# Mutating a minibinder against a CBS domain-containing protein

A lone arginine stands out at the binding site of this CBS domain-containing protein from the Terrabacteria group. It sits on a loop, the only basic residue in a site otherwise made largely of acidic and nonpolar side chains. We follow mutations in a 72-residue minibinder that faces this surface. All structures and binding effects here are computed, and only experiments could confirm them.

Target: MKIREIMTTELVTVPSSATVMEAARLMRDADIGDVLIQDADQLTGILTDRDIAVRAVAEGLDCASTRVGDIMTRDLFTGMPDWDVDNASDLMAEEQIRRLPIVENGQLVGIISLGDLAVDAEPVEEGVACDALGEISKPAMPRIGAVRR

Starting binder: PTEGEKRARKRRLMKVAFDMILDLLENGVSPEETERRAIQFLIDELGPEDFTEEDRKRVAFFVSVARKYLGL

The predicted pose of the binder on its target:
């Protein structure tokens, strides 16, 4: 089973010029803990509700005027739509990622959650041999500010 | 509602239940209590007639997966 078969293609993104308040409102309205930042159809970052609390609120920043680009995490782990679900599951567990952006040809094309994998890939996850680990041996980015949460 | 609509709704609720399980475990709730709360959530949302023995086994599996993910 391929990631493209279960990934969400209706994406919730903001440009890096959006305010932190706008990002927080999208998190509230969509009931999600993070938003993806996309500039000119390119994934440029991620911002979590924890990032807002720690990087904006704790620093006394005005969320109505602070830009998400000023506090977002730029180093992201990403997947590709042609990955097997087991490859994504293993990466997400190893790197402690709850949501994995899916990129093809430099463009954000989807996103997948642990819930998507647990629910839609069961029981394939348990029965698939792990020889595919070598095919995902190139993590897209180092773990900085981890997207887990 | 059609059977396809019921299955789609159950799939969405299962994803919500998985997120609940992760949050409860991260906050120190025991695996046994976490499983009970997730099962009760699903029974409340689906009704007892639409919550099956297979669904119960799926929740136990979700707790197992979430514990491995969290290192618990």
């Amino acid at each position: 089973m391929k990631i493209r078969e279960i990934m969400t293609t209706e994406l919730v993104t903001v440009p890096s010029s959006a305010t932190v308040m706008e990002a927080a409102r999208l998190m509230r309205d969509a009931d999600i803990g993070d938003v993806l930042i996309q500039d000119a159809d390119q994934l440029t970052g991620i911002l979590t509700d924890r990032d807002i609390a720690v990087r904006a609120v704790a620093e006394g920043l005005d969320c109505a005027s602070t830009r998400v680009g000023d506090i977002m995490t730029r180093d992201l782990f990403t997947g590709m739509p042609d990955w097997d679900v087991d490859n994504a599951s293993d990466l997400m567990a190893e790197e402690q990622i709850r949501r994995l952006p899916i990129v093809e040809n430099g463009q954000l094309v989807g996103i997948i959650s642990l819930g998507d994998l647990a629910v839609d890939a069961e029981p394939v996850e348990e029965g698939v041999a792990c020889d595919a680990l070598g095919e995902i041996s190139k993590p897209a980015m180092p773990r900085i500010g981890a997207v887990r949460r | 509602p059609t059977e396809g609509e019921k299955r789609a709704r159950k799939r969405r609720l299962m994803k919500v239940a998985f997120d609940m399980i992760l949050d409860l475990l991260e906050n120190g709730v025991s695996p046994e209590e976490t499983e009970r709360r997730a099962i009760q959530f699903l029974i409340d949302e689906l009704g007892p007639e639409d919550f099956t023995e297979e669904d119960r086994k799926r929740v136990a599996f979700f707790v197992s997966v979430a514990r491995k993910y969290l290192g618990l």

The binder starts with helices 1 and 3 against the target. Its Met14, Phe18 and Phe62 cover a nonpolar patch on the target helix running from Leu114 to Asp120. Binder Arg11 and Lys15 meet that helix's aspartates, while binder Asp23, Glu26 and Tyr69 gather around the target's loop arginine, Arg98. Each variant is made from the best design so far and compared with it.

## Phe18Met

Replacing Phe18 in binder helix 1 with methionine decreases predicted affinity. The original ring lies against target Leu114, Gly115 and Ala118, where the small glycine and alanine leave room for a broad side chain. The variant has no reliably modelled binding arrangement, which suggests that a thin, flexible chain covers this surface less well.

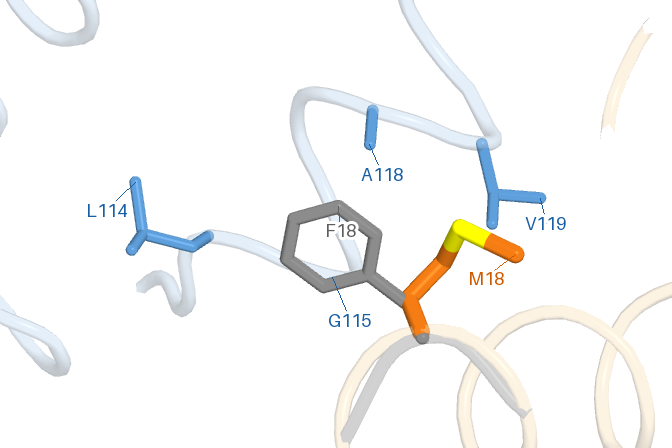
Phe18Met overlaid on the earlier design's pose, with the old side chain gray, the new one orange, and target Leu114, Gly115, Ala118 and Val119 blue. The close-ups each come from a single predicted structure, whose polar contacts are dashed; a bond that most other predictions lack is treated as absent in the text.

## Phe18Ile

Phe18Ile is disfavored by the calculation, and again the binder cannot be placed with confidence. Isoleucine is hydrophobic but shorter than phenylalanine and branched near the backbone. Together, the two substitutions suggest that the patch around target Gly115 needs the reach and flat face of a ring. Phe18 stays.

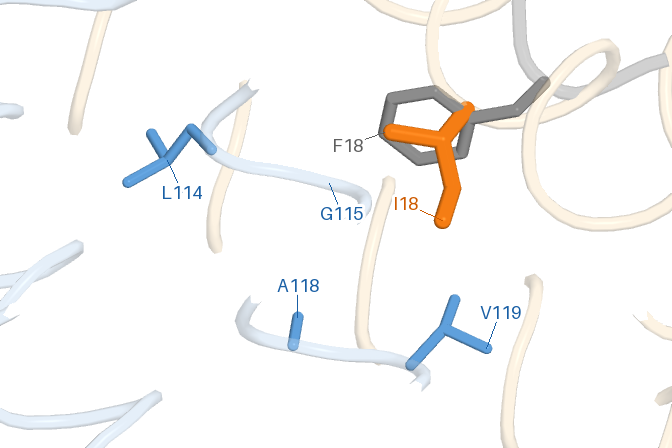
Phe18Ile beside target Leu114, Gly115, Ala118 and Val119.

## Arg7Glu

Reversing a charge in helix 1 with Arg7Glu leaves predicted affinity about the same. Neither side chain makes a lasting contact with the target, so although the binder shifts, no direct interaction is gained or lost here. The mutation is not kept.

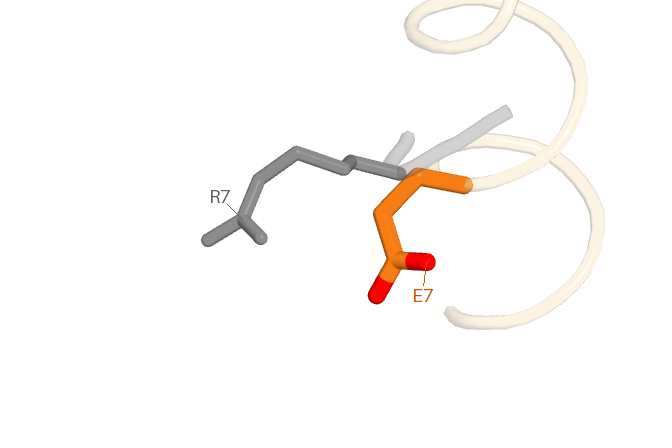
Arg7Glu, with no target residue near enough to be drawn.

## Tyr69Arg

The calculation disfavors Tyr69Arg, near the end of binder helix 3. Tyrosine rests against target Ala93, Gln96, Arg98 and Leu114. It hydrogen bonds to the backbone of Gln96 and Ile97, and its own backbone bonds to Gln96. With arginine, the modelled complex becomes uncertain. Losing the ring and bringing a positive charge near target Arg98 could both contribute.

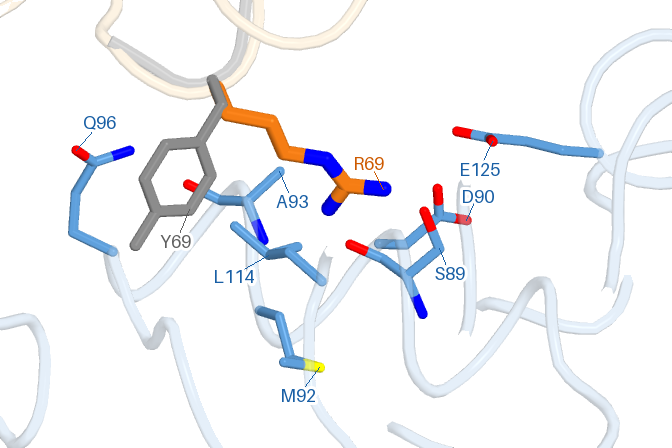
Tyr69Arg overlaid on the earlier design's pose, with target Ser89, Asp90, Met92, Ala93, Gln96, Leu114 and Glu125.

## Arg58Leu

Predicted affinity decreases with Arg58Leu in helix 3. Arginine donates a hydrogen bond to the backbone of target Val119, near the end of its helix, where carbonyl groups tend to be exposed. Leucine is shorter and its side chain cannot hydrogen bond. Either difference may matter, but the variant gives no dependable model in which to check.

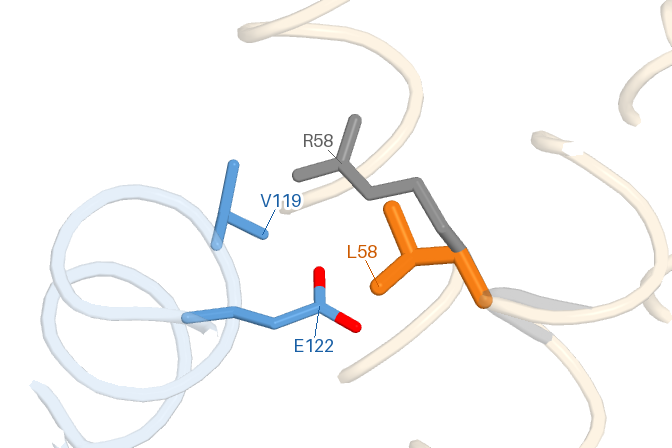
Arg58Leu overlaid on the earlier design's pose, near target Val119 and Glu122.

## Arg11Lys

Arg11Lys, in helix 1, is neither favored nor disfavored. Arginine lies against target Asp120 and forms a salt bridge with it, whereas lysine leans on target Val119 as the binder shifts. That bridge seems dispensable in this setting, perhaps because the new packing compensates. Arg11 is retained.

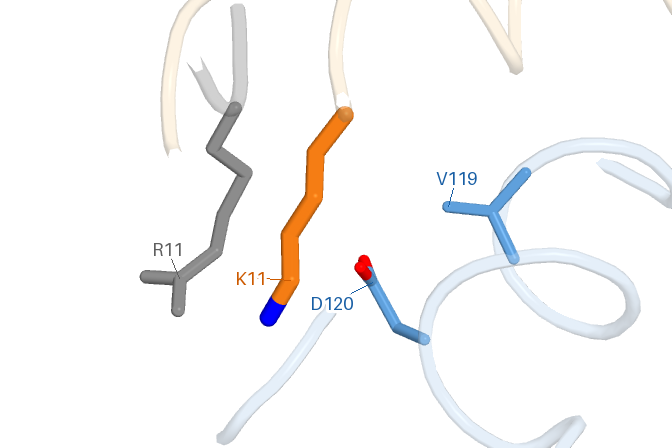
Arg11Lys with target Val119 and Asp120.

## Lys15Gln

One helical turn along, Lys15Gln lowers predicted affinity. Lysine packs against target Asp116 and Val119 and forms salt bridges with Asp116 and Asp120. Glutamine is polar but neutral, and the calculation finds no convincing placement for the variant. A positive charge facing these aspartates appears valuable.

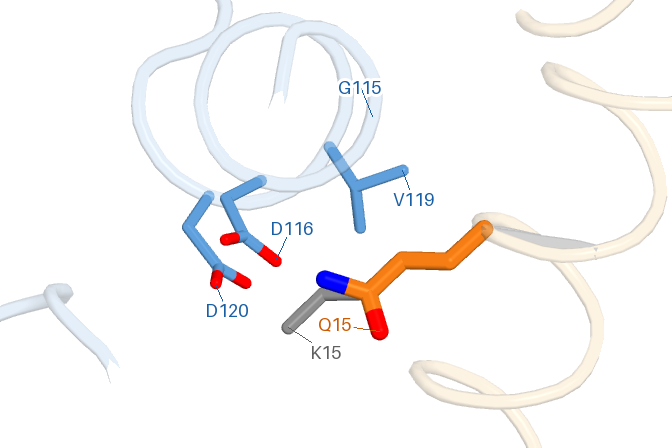
Lys15Gln overlaid on the earlier design's pose, with target Gly115, Asp116, Val119 and Asp120.

## Phe61Lys

Phe61Lys in helix 3 makes little difference to predicted affinity. Phenylalanine touches target Glu126, while lysine finds no stable partner despite the glutamates nearby. The ring's contact probably contributes little, and a nearby opposite charge does not guarantee a salt bridge. The mutation is set aside.

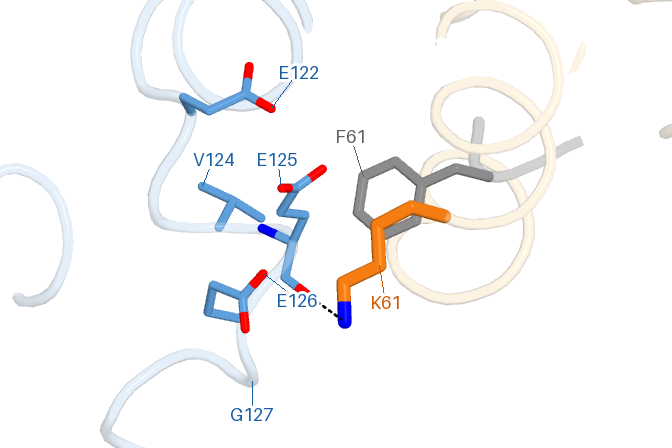
Phe61Lys near target Glu122, Val124, Glu125, Glu126 and Gly127.

## Tyr69His

With Tyr69His, predicted affinity is essentially unchanged. The smaller ring still meets target Ala93, Gln96 and Leu114, and the binder backbone still bonds to Gln96. Gone are the packing on target Arg98 and tyrosine's hydrogen bonds to the target backbone. The remaining ring contacts may therefore be the more important ones. With no gain, tyrosine stays.

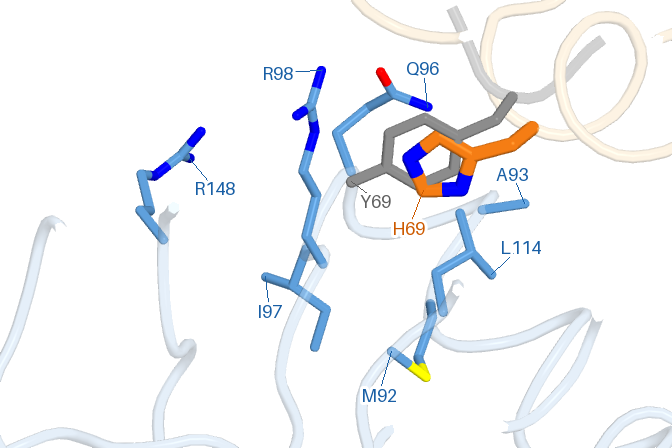
Tyr69His among target Met92, Ala93, Gln96, Ile97, Arg98, Leu114 and Arg148.

## Met14Trp

Met14Trp, in helix 1, is disfavored by the calculation. Methionine packs against target Val119, and its flexible chain can adapt to the branched valine. Tryptophan yields no trustworthy model of the complex. Its rigid double ring may be too bulky for this spot, so Met14 remains.

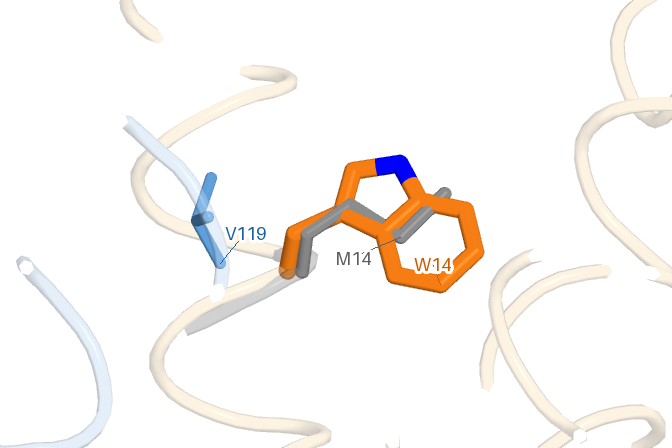
Met14Trp overlaid on the earlier design's pose, next to target Val119.

## Arg58Trp

The calculation rates Arg58Trp about level with the best design so far. The hydrogen bond to the backbone of target Val119 disappears, and tryptophan only grazes Ala118 and Val119 in a shifted complex. Loss of that bond alone is thus unlikely to explain the leucine result. A long or large side chain may be what matters, though such light contacts do not settle it. Arg58 stays.

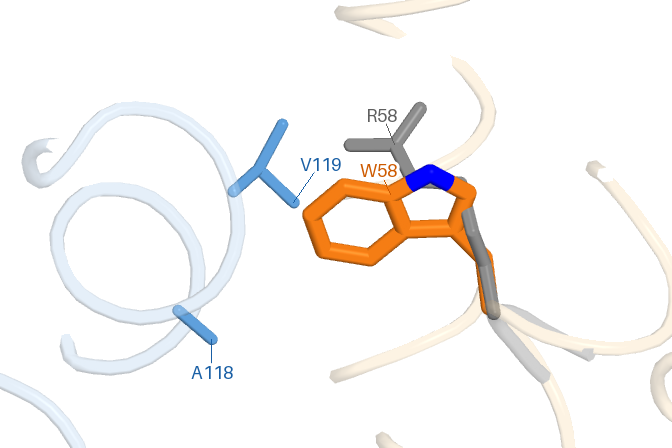
Arg58Trp with target Ala118 and Val119, the old binder overlaid on the new pose.

## Tyr69Trp

Enlarging the ring with Tyr69Trp brings no clear change in predicted affinity. Tryptophan keeps contact with target Gln96, Arg98 and Leu114 and adds packing on Ile97, Leu133 and Ile136. It gives up the Ala93 contact and tyrosine's hydrogen bonds. These changes may roughly cancel, and the mutation is not adopted.

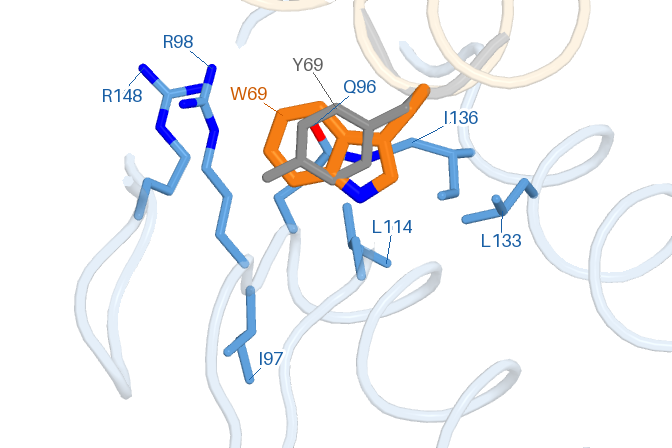
Tyr69Trp with target Gln96, Ile97, Arg98, Leu114, Leu133, Ile136 and Arg148, the old binder overlaid on the new pose.

## Asp23Trp

Asp23Trp in helix 1 is roughly neutral in the calculation. The salt bridge to target Arg98 is lost, and tryptophan makes no consistent contact in its place. As the binder moves, its Arg11 gains a bridge to target Asp116 and its Phe61 reaches target Pro123. Binder Lys15 loses its packing on Asp116 and its bridge to Asp120, and binder Tyr69 no longer bonds to the Gln96 backbone.

The Asp23 bridge looks expendable, possibly because binder Glu26 also pairs with Arg98. The starting sequence remains the best design so far.

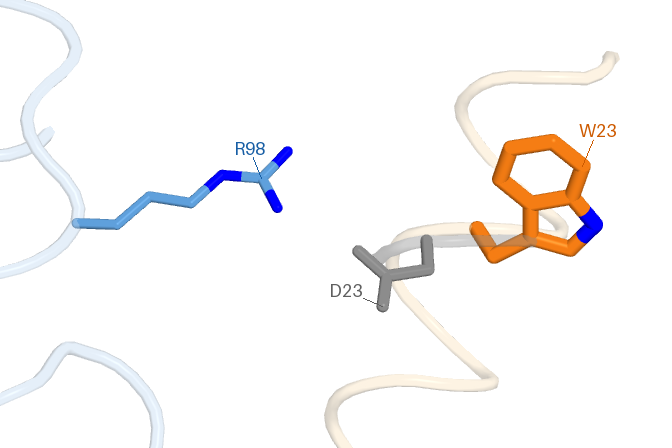
Asp23Trp beside target Arg98.

## Tyr69Gln

Tyr69Gln decreases predicted affinity. Glutamine can hydrogen bond, but it lacks the flat face that tyrosine lays against target Ala93 and Leu114, and the binder's position becomes poorly defined. Histidine and tryptophan are tolerated here while arginine and glutamine are not, which points to an aromatic ring as the feature that counts.

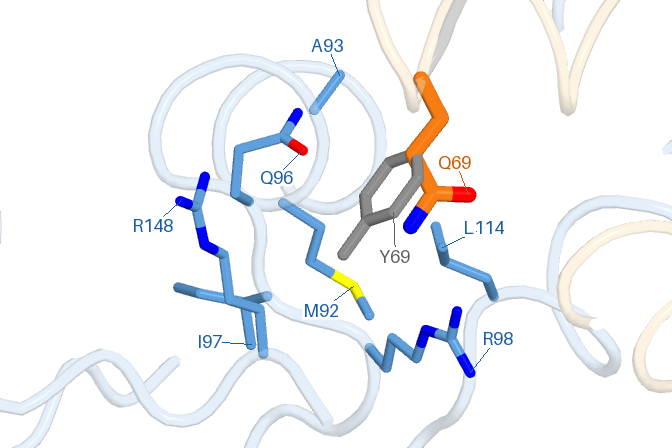
Tyr69Gln overlaid on the earlier design's pose, with target Met92, Ala93, Gln96, Ile97, Arg98, Leu114 and Arg148.

## Phe61Tyr

Adding a hydroxyl with Phe61Tyr increases predicted affinity. The binder shifts, and the ring trades its contact with target Glu126 for packing against Glu122 and Asp131. Meanwhile, binder Tyr69 loses its packing on target Arg98 and its hydrogen bond to the Gln96 backbone.

A ring with a polar tip may suit these acidic surroundings better than phenylalanine does. No hydrogen bond from the new hydroxyl is seen, however, so the contacts only partly explain the gain. Phe61Tyr is carried forward as the best design so far.

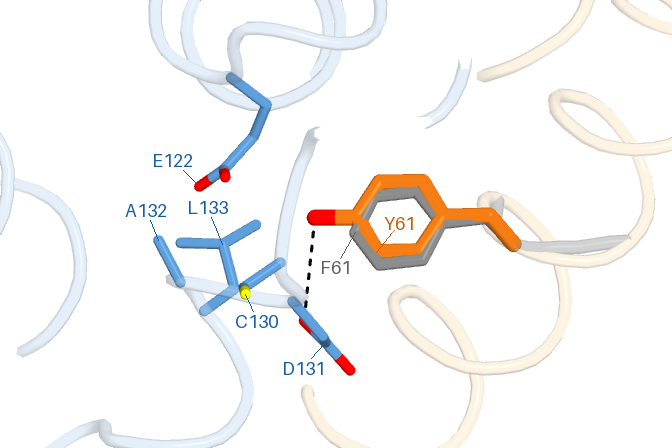
Phe61Tyr with target Glu122, Cys130, Asp131, Ala132 and Leu133, the old binder overlaid on the new pose.

## Phe62Met

Made on the design carrying Tyr61, Phe62Met is strongly favored by the calculation. Phenylalanine in helix 3 touches target Ala118 and Val119, whereas methionine touches only Ala118. The binder resettles, and its Arg58 gains a hydrogen bond to the Ala118 backbone and packs on Val119. Binder Arg11 adds a salt bridge to target Asp116. In exchange, binder Lys15 loses its packing on Asp116 and its bridge to Asp120, and binder Leu22 leaves target Arg98.

The benefit probably comes from the overall fit, with a slimmer, flexible side chain letting its neighbors sit better. Phe61Tyr+Phe62Met becomes the best design so far.

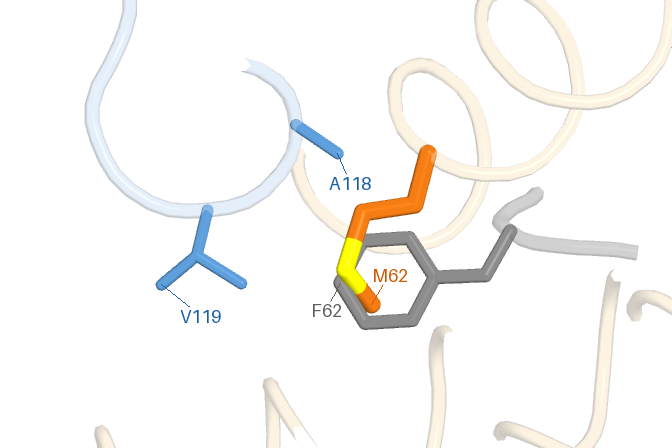
Phe62Met against target Ala118 and Val119.

## Met62Leu

Changing the same position again with Met62Leu sharply decreases predicted affinity. Leucine touches both target Ala118 and Val119, as phenylalanine did, and the binder shifts partway back toward its earlier contacts. Binder Lys15 regains its bridge to target Asp120, and Leu22 returns to target Arg98. However, binder Arg11 loses its bridge to Asp116, Arg58 its hydrogen bond to the target Ala121 backbone, and Tyr61 its packing on Ala118.

Leucine and methionine are similar in size, so shape is the likely difference. A branch, like a ring, may obstruct the fit that an unbranched chain allows. Met62 is kept.

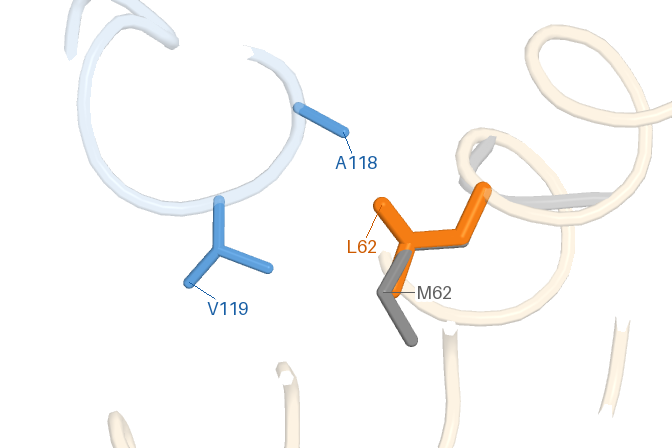
Met62Leu with target Ala118 and Val119, the old binder overlaid on the new pose.

## The resulting design

The best design overall is Phe61Tyr+Phe62Met. Its predicted affinity is far higher than that of the starting binder, and its interface is modelled with confidence.

Final binder: PTEGEKRARKRRLMKVAFDMILDLLENGVSPEETERRAIQFLIDELGPEDFTEEDRKRVAYMVSVARKYLGL

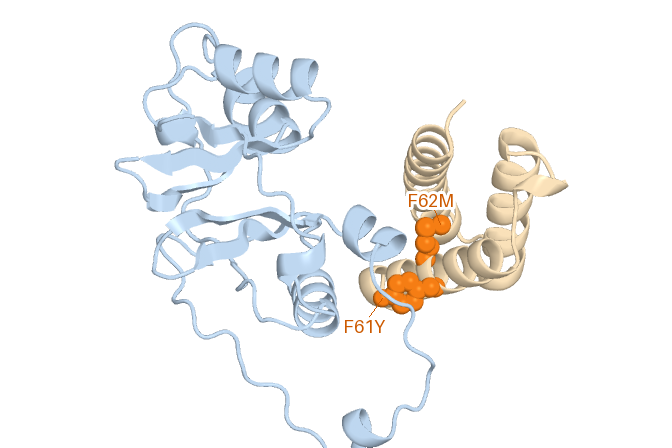
The final complex, with the target pale blue, the binder pale orange, and the side chains of Phe61Tyr+Phe62Met as orange spheres.

## What this target wants from a binder

The predictions favor a carefully shaped cover for the nonpolar patch on the target helix. Binder Phe18 supplies a flat ring over Leu114, Gly115 and Ala118, Met14 a flexible contact with Val119, and Met62 an unbranched one with Ala118. Binder Tyr61 ends up against target Ala118 and Pro123. Binder Val65, which is not varied, packs on Leu114, Leu117 and Ala118.

Around this patch, the modelled interface pairs opposite charges. Binder Lys15 meets target Asp116, Arg11 meets Asp116 and Asp120, and the untested Lys68 and Glu26 meet Asp90 and Arg98, respectively. Of the salt-bridging residues tested, Lys15 appears the most important. Binder Arg58 bonds to the target backbone at Ala118, Val119 and Ala121, although tryptophan is tolerated there in the starting design. Position 69 calls for an aromatic ring lying between target Leu114 and the Gln96 loop.

The calculations argue against methionine or isoleucine at binder position 18, tryptophan at 14, neutral glutamine at 15, leucine at 58 or 62, and arginine or glutamine at 69. Extra bulk or hydrophobicity brings no dependable predicted gain. What the predictions favor is a side chain whose shape suits its patch and lets the neighboring residues reach theirs.